Q: The target is the tellurite resistance protein TerB from Cytophagales, possibly just one domain of it, and the binder is an antibody Fv.

Target: MLDFQKKKQLGILVKIAMVDDEFADEERATIAKISSRYGATPQELEEIINSPTINESLAPMTMVEKMNFMMDCMLVILADNMVTSSEEYFARQIAGKLGFRQEVIAFLIENKEVERDQMRELMIPYLIPGH

Starting design: VH: EVQLQESGPSLVKPSQTLSLTCSVTGDSKKSVLRSWIRKFPGNKLEYMGYISYNGITLYHPSLKSRISITRDTSKNQHYLQLSSVTTEDTATYYCANQATPYWGEGTLVTVSA VL: DIVLTQSPATLSVTPGDSVSLSCRASQSSDLMLHWYQQKSHESPRLLIKYESELESGIPSRFSGSGSGTDFTLSINSVETEDFGMYFCQQLSDSVLTFGGGTKLEIK

Co-folded model of the target and the binder:
């Protein structure tokens, strides 16, 4: 079952995938994998896809939660190995709201092959102190 | 298999700059945080700082005025410079890749007149 | 300005005992916590990352737990190879620091 915070996060991921008004097969497959990890039912995911606009702010997140969510955003953006200017811009806005320096987006794109466990450590330099 | 090795002087005079080199052999991932840590007499560890592949540094606040960590990616090396040393800087110095099992063997540096 | 306080400073045990080592942060904050072991004349060795994730190759008798300000490294049935120093390390948005260490020694 999908908790309220994970539902908000999935909604943002769907919004990223649809930022250019298209929802590619690669992005759908990526979001399906992420939703399964979040514990969503297929029905919960379909509800989010069919109503992708979520106007609510994310609840406060821990540093690890911020890192995991930022990495999930990047999985969606990089699903077809092509990054649009709109996706990159939107990702930078999310990074800023989460307390990352916006340069983290370029770093994540350049280092997309790094394993998730190690990427958490590599994101530390991009955290804004005191956020 | 990744191996790290510290090199540099084992004896430094007060007020001088301590300079150490960490050399990495074996295929090391370029994206890791290249770190310096020291162990004081009495078994106390201090994380001195790191440098990322893209040159972003973080330093322990007590060292920020005296420390510089730099790198040469073509040689797979990173460097520690600690200026204005005193006897309180006597320690075993380690280089490491942060949050990996890969640490150097450590080198004892004594600061003495 | 997060200070990590480890207790006890020294813990004397017999092989086969189960023990818990404490690490307490001076304030609850957005931090990550790792545990390291350092045996005499060796470099530190990563045991636990992110409070509870066992590093590859570390025996399952080691485990980590805790959140907020209170963190614990547990060793179920201490073996003779486990004696040495144990350090916690915190990572926050401003600095990486180590605790003062706990010495695990044979009784």
């Amino acid at each position: 079952m999908l908790d309220f915070q994970k539902k908000k996060q999935l909604g943002i991921l769907v919004k990223i995938a649809m930022v250019d008004d298209e929802f590619a097969d690669e992005e759908r497959a990526t979001i399906a994998k992420i939703s399964s990890r979040y514990g969503a039912t297929p029905q919960e995911l379909e509800e989010i896809i069919n109503s992708p606009t979520i106007n609510e702010s994310l609840a406060p997140m821990t540093m690890v939660e911020k890192m995991n969510f930022m990495m999930d955003c990047m999985l969606v953006i990089l699903a077809d190995n092509m990054v649009t200017s709109s996706e990159e811009y939107f990702a930078r806005q999310i990074a800023g709201k989460l307390g990352f320096r916006q340069e983290v987006i370029a770093f994540l794109i350049e280092n997309k092959e790094v394993e998730r466990d190690q990427m958490r450590e590599l994101m530390i330099p991009y955290l804004i102190p005191g956020h | 298999e990744v191996q790290l090795q510290e090199s540099g002087p084992s004896l430094v005079k007060p007020s001088q700059t301590l300079s150490l080199t960490c050399s990495v052999t074996g295929d090391s991932k370029k994206s890791v945080l290249r770190s310096w840590i020291r162990k004081f007499p009495g078994n106390k560890l201090e994380y001195m700082g790191y440098i990322s592949y893209n040159g972003i540094t973080l330093y322990h606040p007590s060292l920020k005025s005296r420390i510089s960590i730099t790198r040469d990616t073509s040689k797979n090396q990173h460097y520690l410079q600690l200026s204005s040393v005193t006897t309180e800087d006597t320690a075993t110095y380690y280089c490491a890749n942060q949050a990996t099992p890969y640490w150097g063997e450590g080198t004892l540096v004594t600061v003495s007149a | 300005d997060i200070v990590l306080t480890q207790s006890p400073a020294t813990l004397s045990v017999t092989p086969g005992d189960s023990v818990s080592l404490s690490c307490r942060a001076s304030q609850s904050s957005d931090l990550m916590l790792h545990w390291y072991q350092q045996k005499s004349h060796e470099s530190p060795r990563l045991l636990i990352k992110y409070e509870s994730e066992l590093e590859s190759g570390i025996p399952s008798r080691f485990s980590g737990s805790g959140s907020g300000t209170d963190f614990t490294l547990s060793i179920n049935s201490v073996e003779t190879e486990d004696f040495g120093m144990y350090f916690c390390q915190q990572l926050s948005d401003s600095v990486l620091t180590f605790g003062g260490g706990t010495k695990l020694e044979i009784k």

Where does the antibody sit?

A: On a largely helical site combining the target's hydrophobic M63, V64, M67, L122, I124 and P125 with charged D117, R120 and E121, and an adjoining loop. All structures and binding outcomes here are computed, not measured. Numbering is sequential along each chain, and residues without a heavy-chain or light-chain label are the target's.

Q: Would heavy-chain S52R hurt the binder's grip?

A: Yes, predicted binding is far weaker, with no reliable pose. The serine only grazes P125, so a long, charged arginine may not fit there.

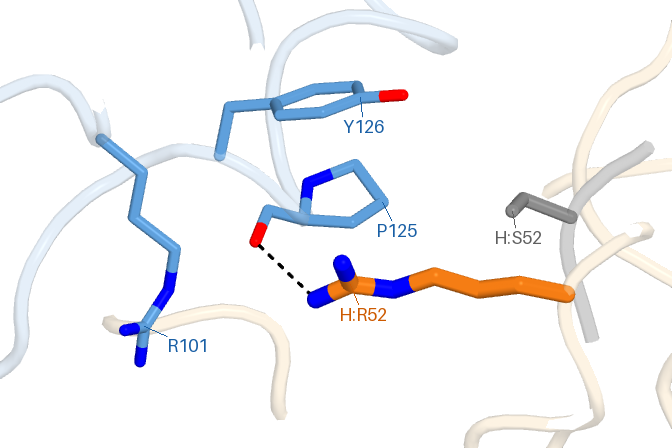
Heavy-chain S52R near R101, P125 and Y126, with the old side chain gray, the new one orange and target residues blue. These views use one predicted model apiece and draw its polar contacts as dashes; the description keeps to bonds found in a majority of the models.

Q: What is the expected affinity change for heavy-chain Y50R/A99K with light-chain D30Y?

A: A large decrease, and no settled pose. Originally, heavy-chain Y50 rests on I124 and P125, heavy-chain A99 meets E121, and light-chain D30 forms a salt bridge with K66 and a hydrogen bond to M63's backbone. Any of the changes could be responsible.

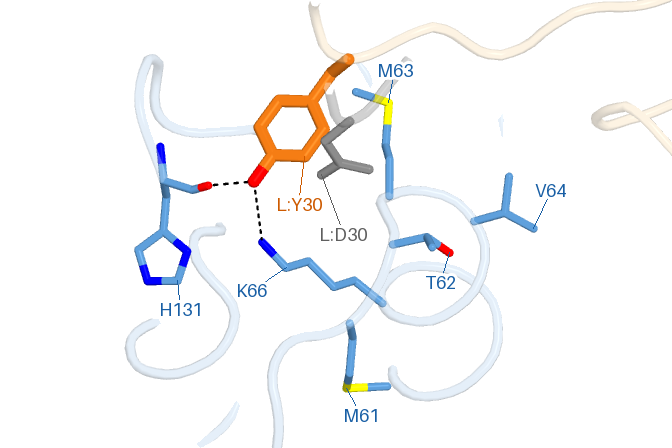
Light-chain D30Y with target residues including M63 and K66.

Q: Does heavy-chain L33I with light-chain D30V/E53I cost us anything?

A: Yes, much of the predicted binding, and the placement becomes uncertain. The light-chain changes remove acids that pair with K66 and R120, while heavy-chain L33I reshapes a side chain lying against L122 and P125. Their effects cannot be separated.

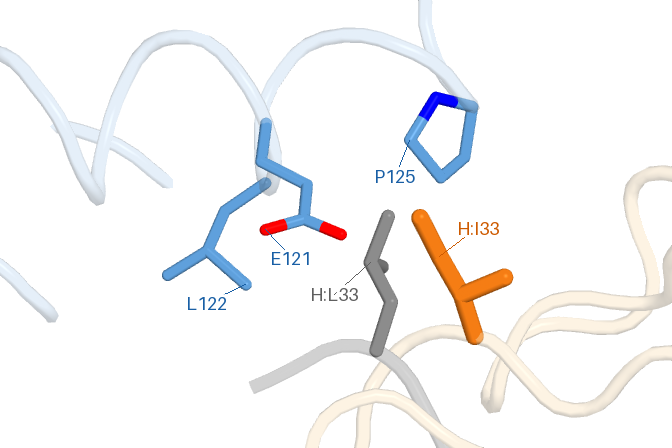
Heavy-chain L33I beside E121, L122 and P125.

Q: Is complex formation favoured by heavy-chain K29S/N54H/A99N with light-chain H34N?

A: It is strongly disfavoured in the model, which finds no convincing pose. Heavy-chain K29 and N54 start with only marginal contacts, but heavy-chain A99 sits against E121 and light-chain H34 hydrogen-bonds to it. Disturbing that glutamate's partners is one possible cause.

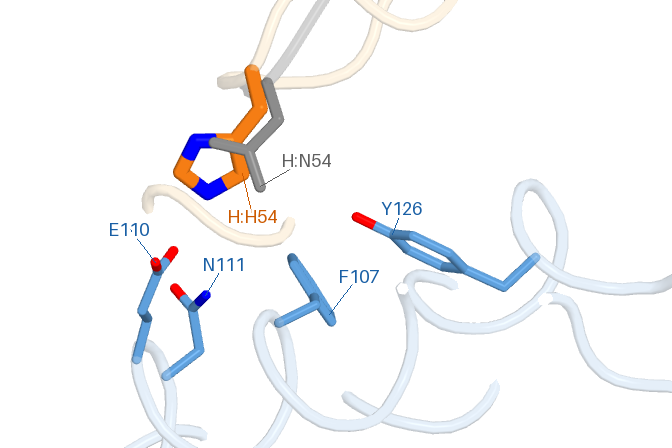
Heavy-chain N54H, overlaid on the earlier design's pose, near F107, E110, N111 and Y126.

Q: Is heavy-chain Y50K likely to be harmful?

A: Yes, it is predicted to be very harmful, leaving no dependable pose. Tyrosine offers I124 and P125 a broad ring to pack against, which a flexible, charged lysine probably cannot replace.

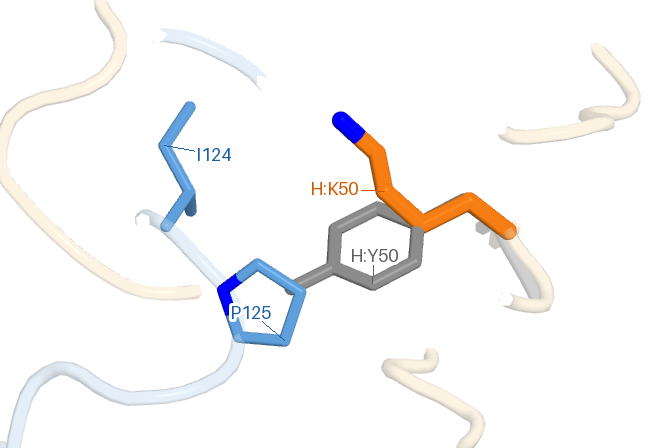
Heavy-chain Y50K, overlaid on the earlier design's pose, beside I124 and P125.

Q: Would heavy-chain Y50E/I56E with light-chain S92E weaken the grip?

A: Yes, sharply in the prediction, and the pose is unresolved. Light-chain S92 only brushes M63, whereas the heavy-chain pair covers I124, P125 and Y126. Burying acids against that patch is plausibly costly, though no change is isolated.

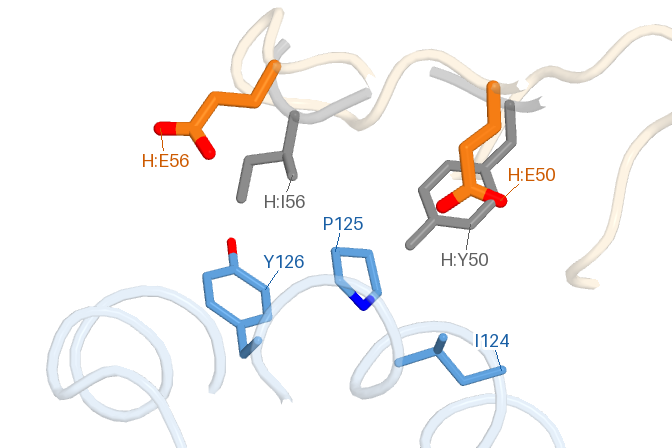
Heavy-chain Y50E/I56E, overlaid on the earlier design's pose, with I124, P125 and Y126.

Q: What affinity change is expected for light-chain D93N?

A: An increase, making this the best design so far. The aspartate lies against P129 and hydrogen-bonds to G130's backbone. The asparagine instead meets L127 and I128, bonding to the latter's backbone, while light-chain D30 loses contact with T62. A neutral amide, able to donate hydrogen bonds as well as accept them, may suit this loop better.

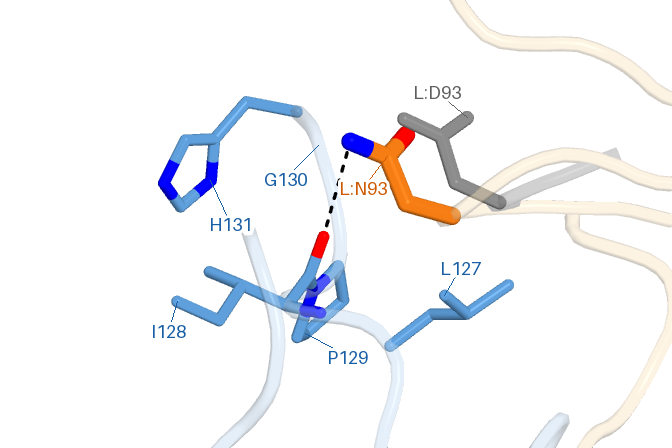
Light-chain D93N beside the target loop from L127 to H131.

Q: Building on that, does heavy-chain Y50A/S52R with light-chain S92G/N93L cost any binding?

A: Yes, the predicted loss is large, with no trustworthy pose. The variant removes the ring on P125 and the hydrogen bond to I128, and alters a serine that skims L127. It also includes heavy-chain S52R, already damaging alone.

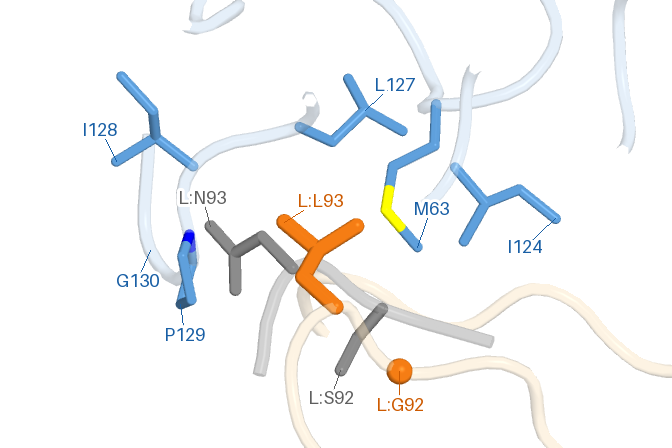
Light-chain S92G/N93L with target residues including L127, I128 and P129.

Q: Is the complex favoured by heavy-chain L33G with light-chain Y50F/S92R?

A: It is heavily disfavoured in the model, and no clear pose emerges. Glycine removes the leucine's packing on P125, arginine adds bulk near L127, and phenylalanine drops the hydroxyl from a ring against V64 and R120. This variant alone cannot show which matters.

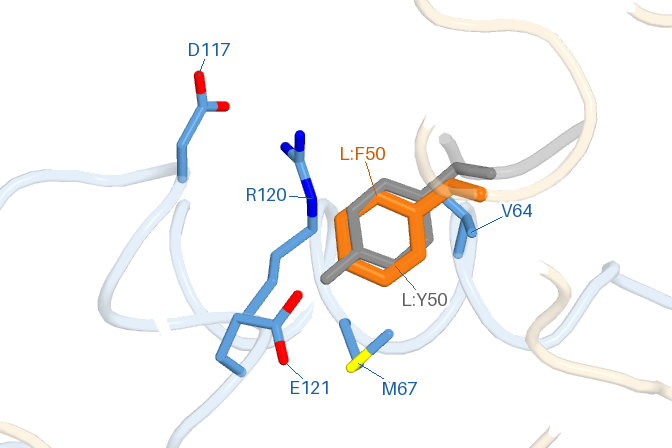
Light-chain Y50F with V64, M67, D117, R120 and E121.

Q: Is heavy-chain S31N with light-chain Y50F/E51D/E53D likely to be harmful?

A: No, it is predicted to be about neutral, and is not carried forward. Heavy-chain N31 keeps L122, adds V114 and hydrogen-bonds through its backbone to Q118. Light-chain F50 keeps V64 and R120 and adds E121, so losing the hydroxyl seems tolerable. The shortened light-chain acids contact what they did before: D51 grazes V64, and D53 pairs with R120.

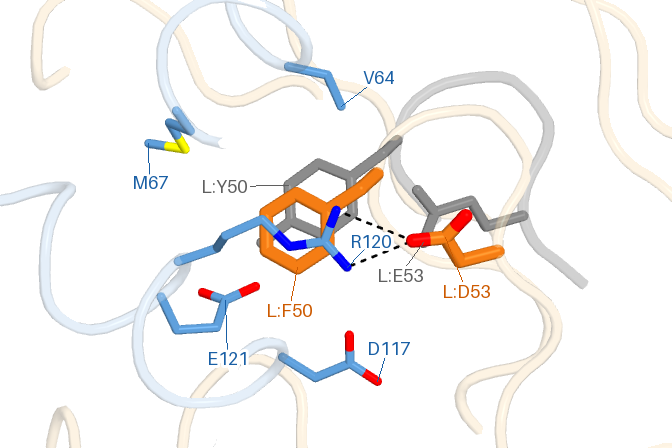
Light-chain Y50F/E53D with target residues including V64, R120 and E121.

Q: Would heavy-chain K29N/V32I/Q98A hurt the grip?

A: Yes, modelled binding weakens. Heavy-chain I32 packs more fully on Q118 than valine does, but heavy-chain K29's salt bridge with E115, present in the best design so far, disappears, as does heavy-chain Q98's faint contact with E121. Those losses may outweigh the packing.

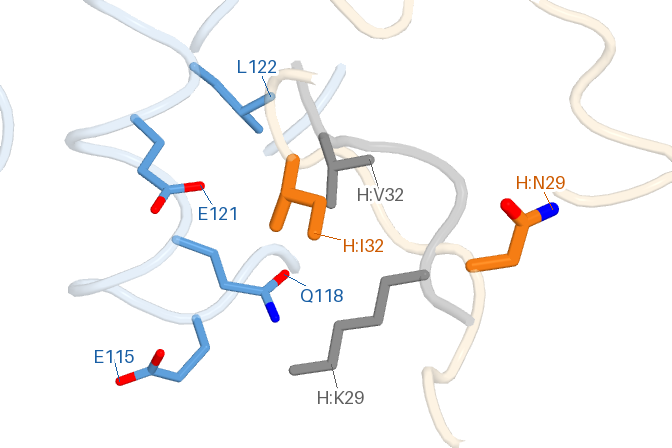
Heavy-chain K29N/V32I with E115, Q118, E121 and L122.

Q: What is the expected affinity change for heavy-chain K30N/S31L/V32F/T57I?

A: An increase, and this becomes the best design so far. Heavy-chain L31 lies against L122, as the serine does, and heavy-chain F32 turns a glancing contact with Q118 into real packing. Heavy-chain positions 30 and 57 make no lasting contact before or after. Larger hydrophobic side chains may explain the gain, despite heavy-chain Y53 losing a hydrogen bond to N111, but the credit belongs to the set.

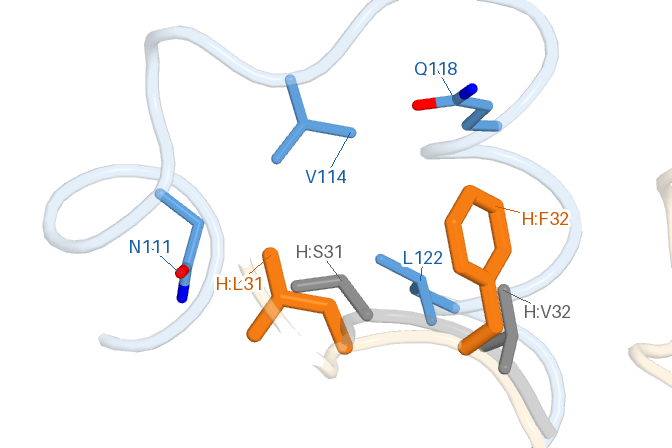
Heavy-chain S31L/V32F with N111, V114, Q118 and L122.

Q: On that design, does light-chain M32I/Y50F/L91I cost us anything?

A: No, it gains predicted binding and becomes the best design so far. Light-chain I32 adds V64 to the methionine's contacts with M63 and M67. Light-chain F50 adds E121 to V64 and R120, and light-chain I91 settles against I124, which the leucine only skims. Elsewhere, heavy-chain L31 reaches N111 and light-chain H34 regains its hydrogen bond to E121. Together, the changes appear to fit the hydrophobic surface more snugly.

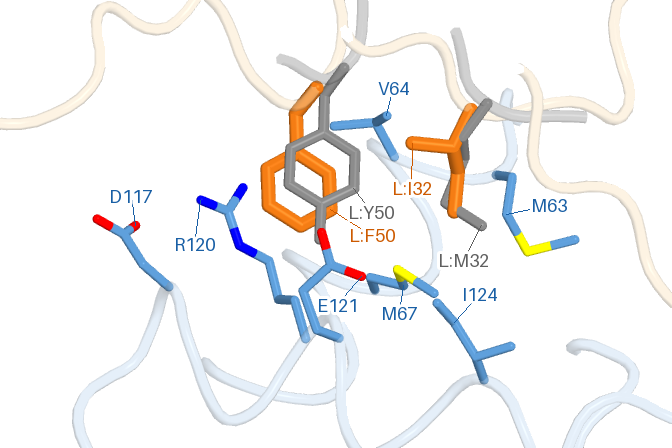
Light-chain M32I/Y50F with target residues including M63, V64, M67 and E121.

Q: Is complex formation favoured or disfavoured by adding light-chain E53D?

A: Disfavoured, by prediction, so the glutamate stays. Both acids pair with R120 and sit near the like-charged D117, so the contacts do not explain the drop. In the earlier neutral variant, the other changes may have masked a cost.

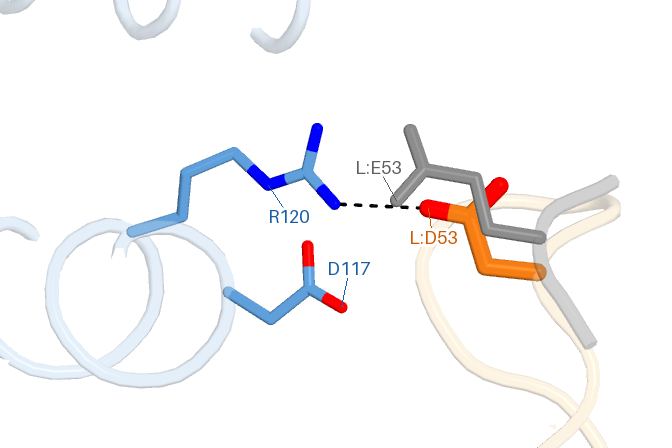
Light-chain E53D with D117 and R120.

Q: Which design is best overall?

A: The one carrying heavy-chain K30N/S31L/V32F/T57I and light-chain M32I/Y50F/L91I/D93N. It is predicted to bind far better than the start, with moderate confidence in the interface.

Its sequence: VH: EVQLQESGPSLVKPSQTLSLTCSVTGDSKNLFLRSWIRKFPGNKLEYMGYISYNGIILYHPSLKSRISITRDTSKNQHYLQLSSVTTEDTATYYCANQATPYWGEGTLVTVSA VL: DIVLTQSPATLSVTPGDSVSLSCRASQSSDLILHWYQQKSHESPRLLIKFESELESGIPSRFSGSGSGTDFTLSINSVETEDFGMYFCQQISNSVLTFGGGTKLEIK

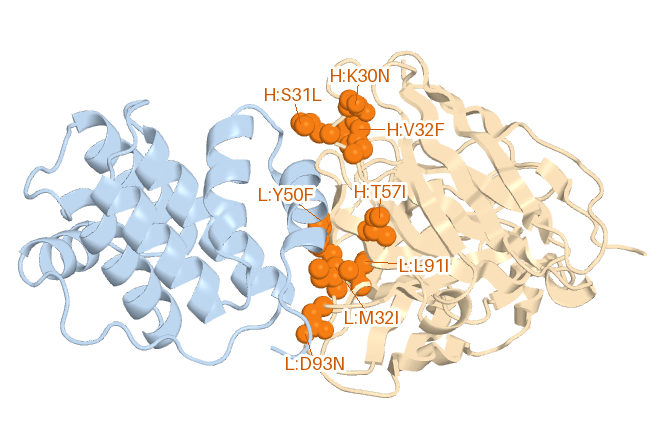
The final complex, with the target pale blue, the binder pale orange and side chains that differ from the start as orange spheres.

Q: What does this target want from a binder?

A: The predictions favour hydrophobic packing with a few polar anchors. Heavy-chain L33, Y50 and I56 and light-chain I91 cover the patch around I124 and P125, and light-chain I32 and F50 cover the one around V64. Bulky heavy-chain L31 and F32 meet N111 and Q118, though they are only tested as part of a group.

Among polar contacts, the predictions favour neutral asparagine at light-chain 93, which ends up against P129, and glutamate over aspartate at light-chain 53, facing R120. The best design also has light-chain H34 and heavy-chain Q98 hydrogen-bonding to E121, heavy-chain N54 bonding to Y126, and light-chain K49 pairing with D117.

The clearest things to avoid are lysine at heavy-chain 50 and arginine at heavy-chain 52, both beside P125. Every variant that replaces the heavy-chain Y50 ring fares far worse in the predictions.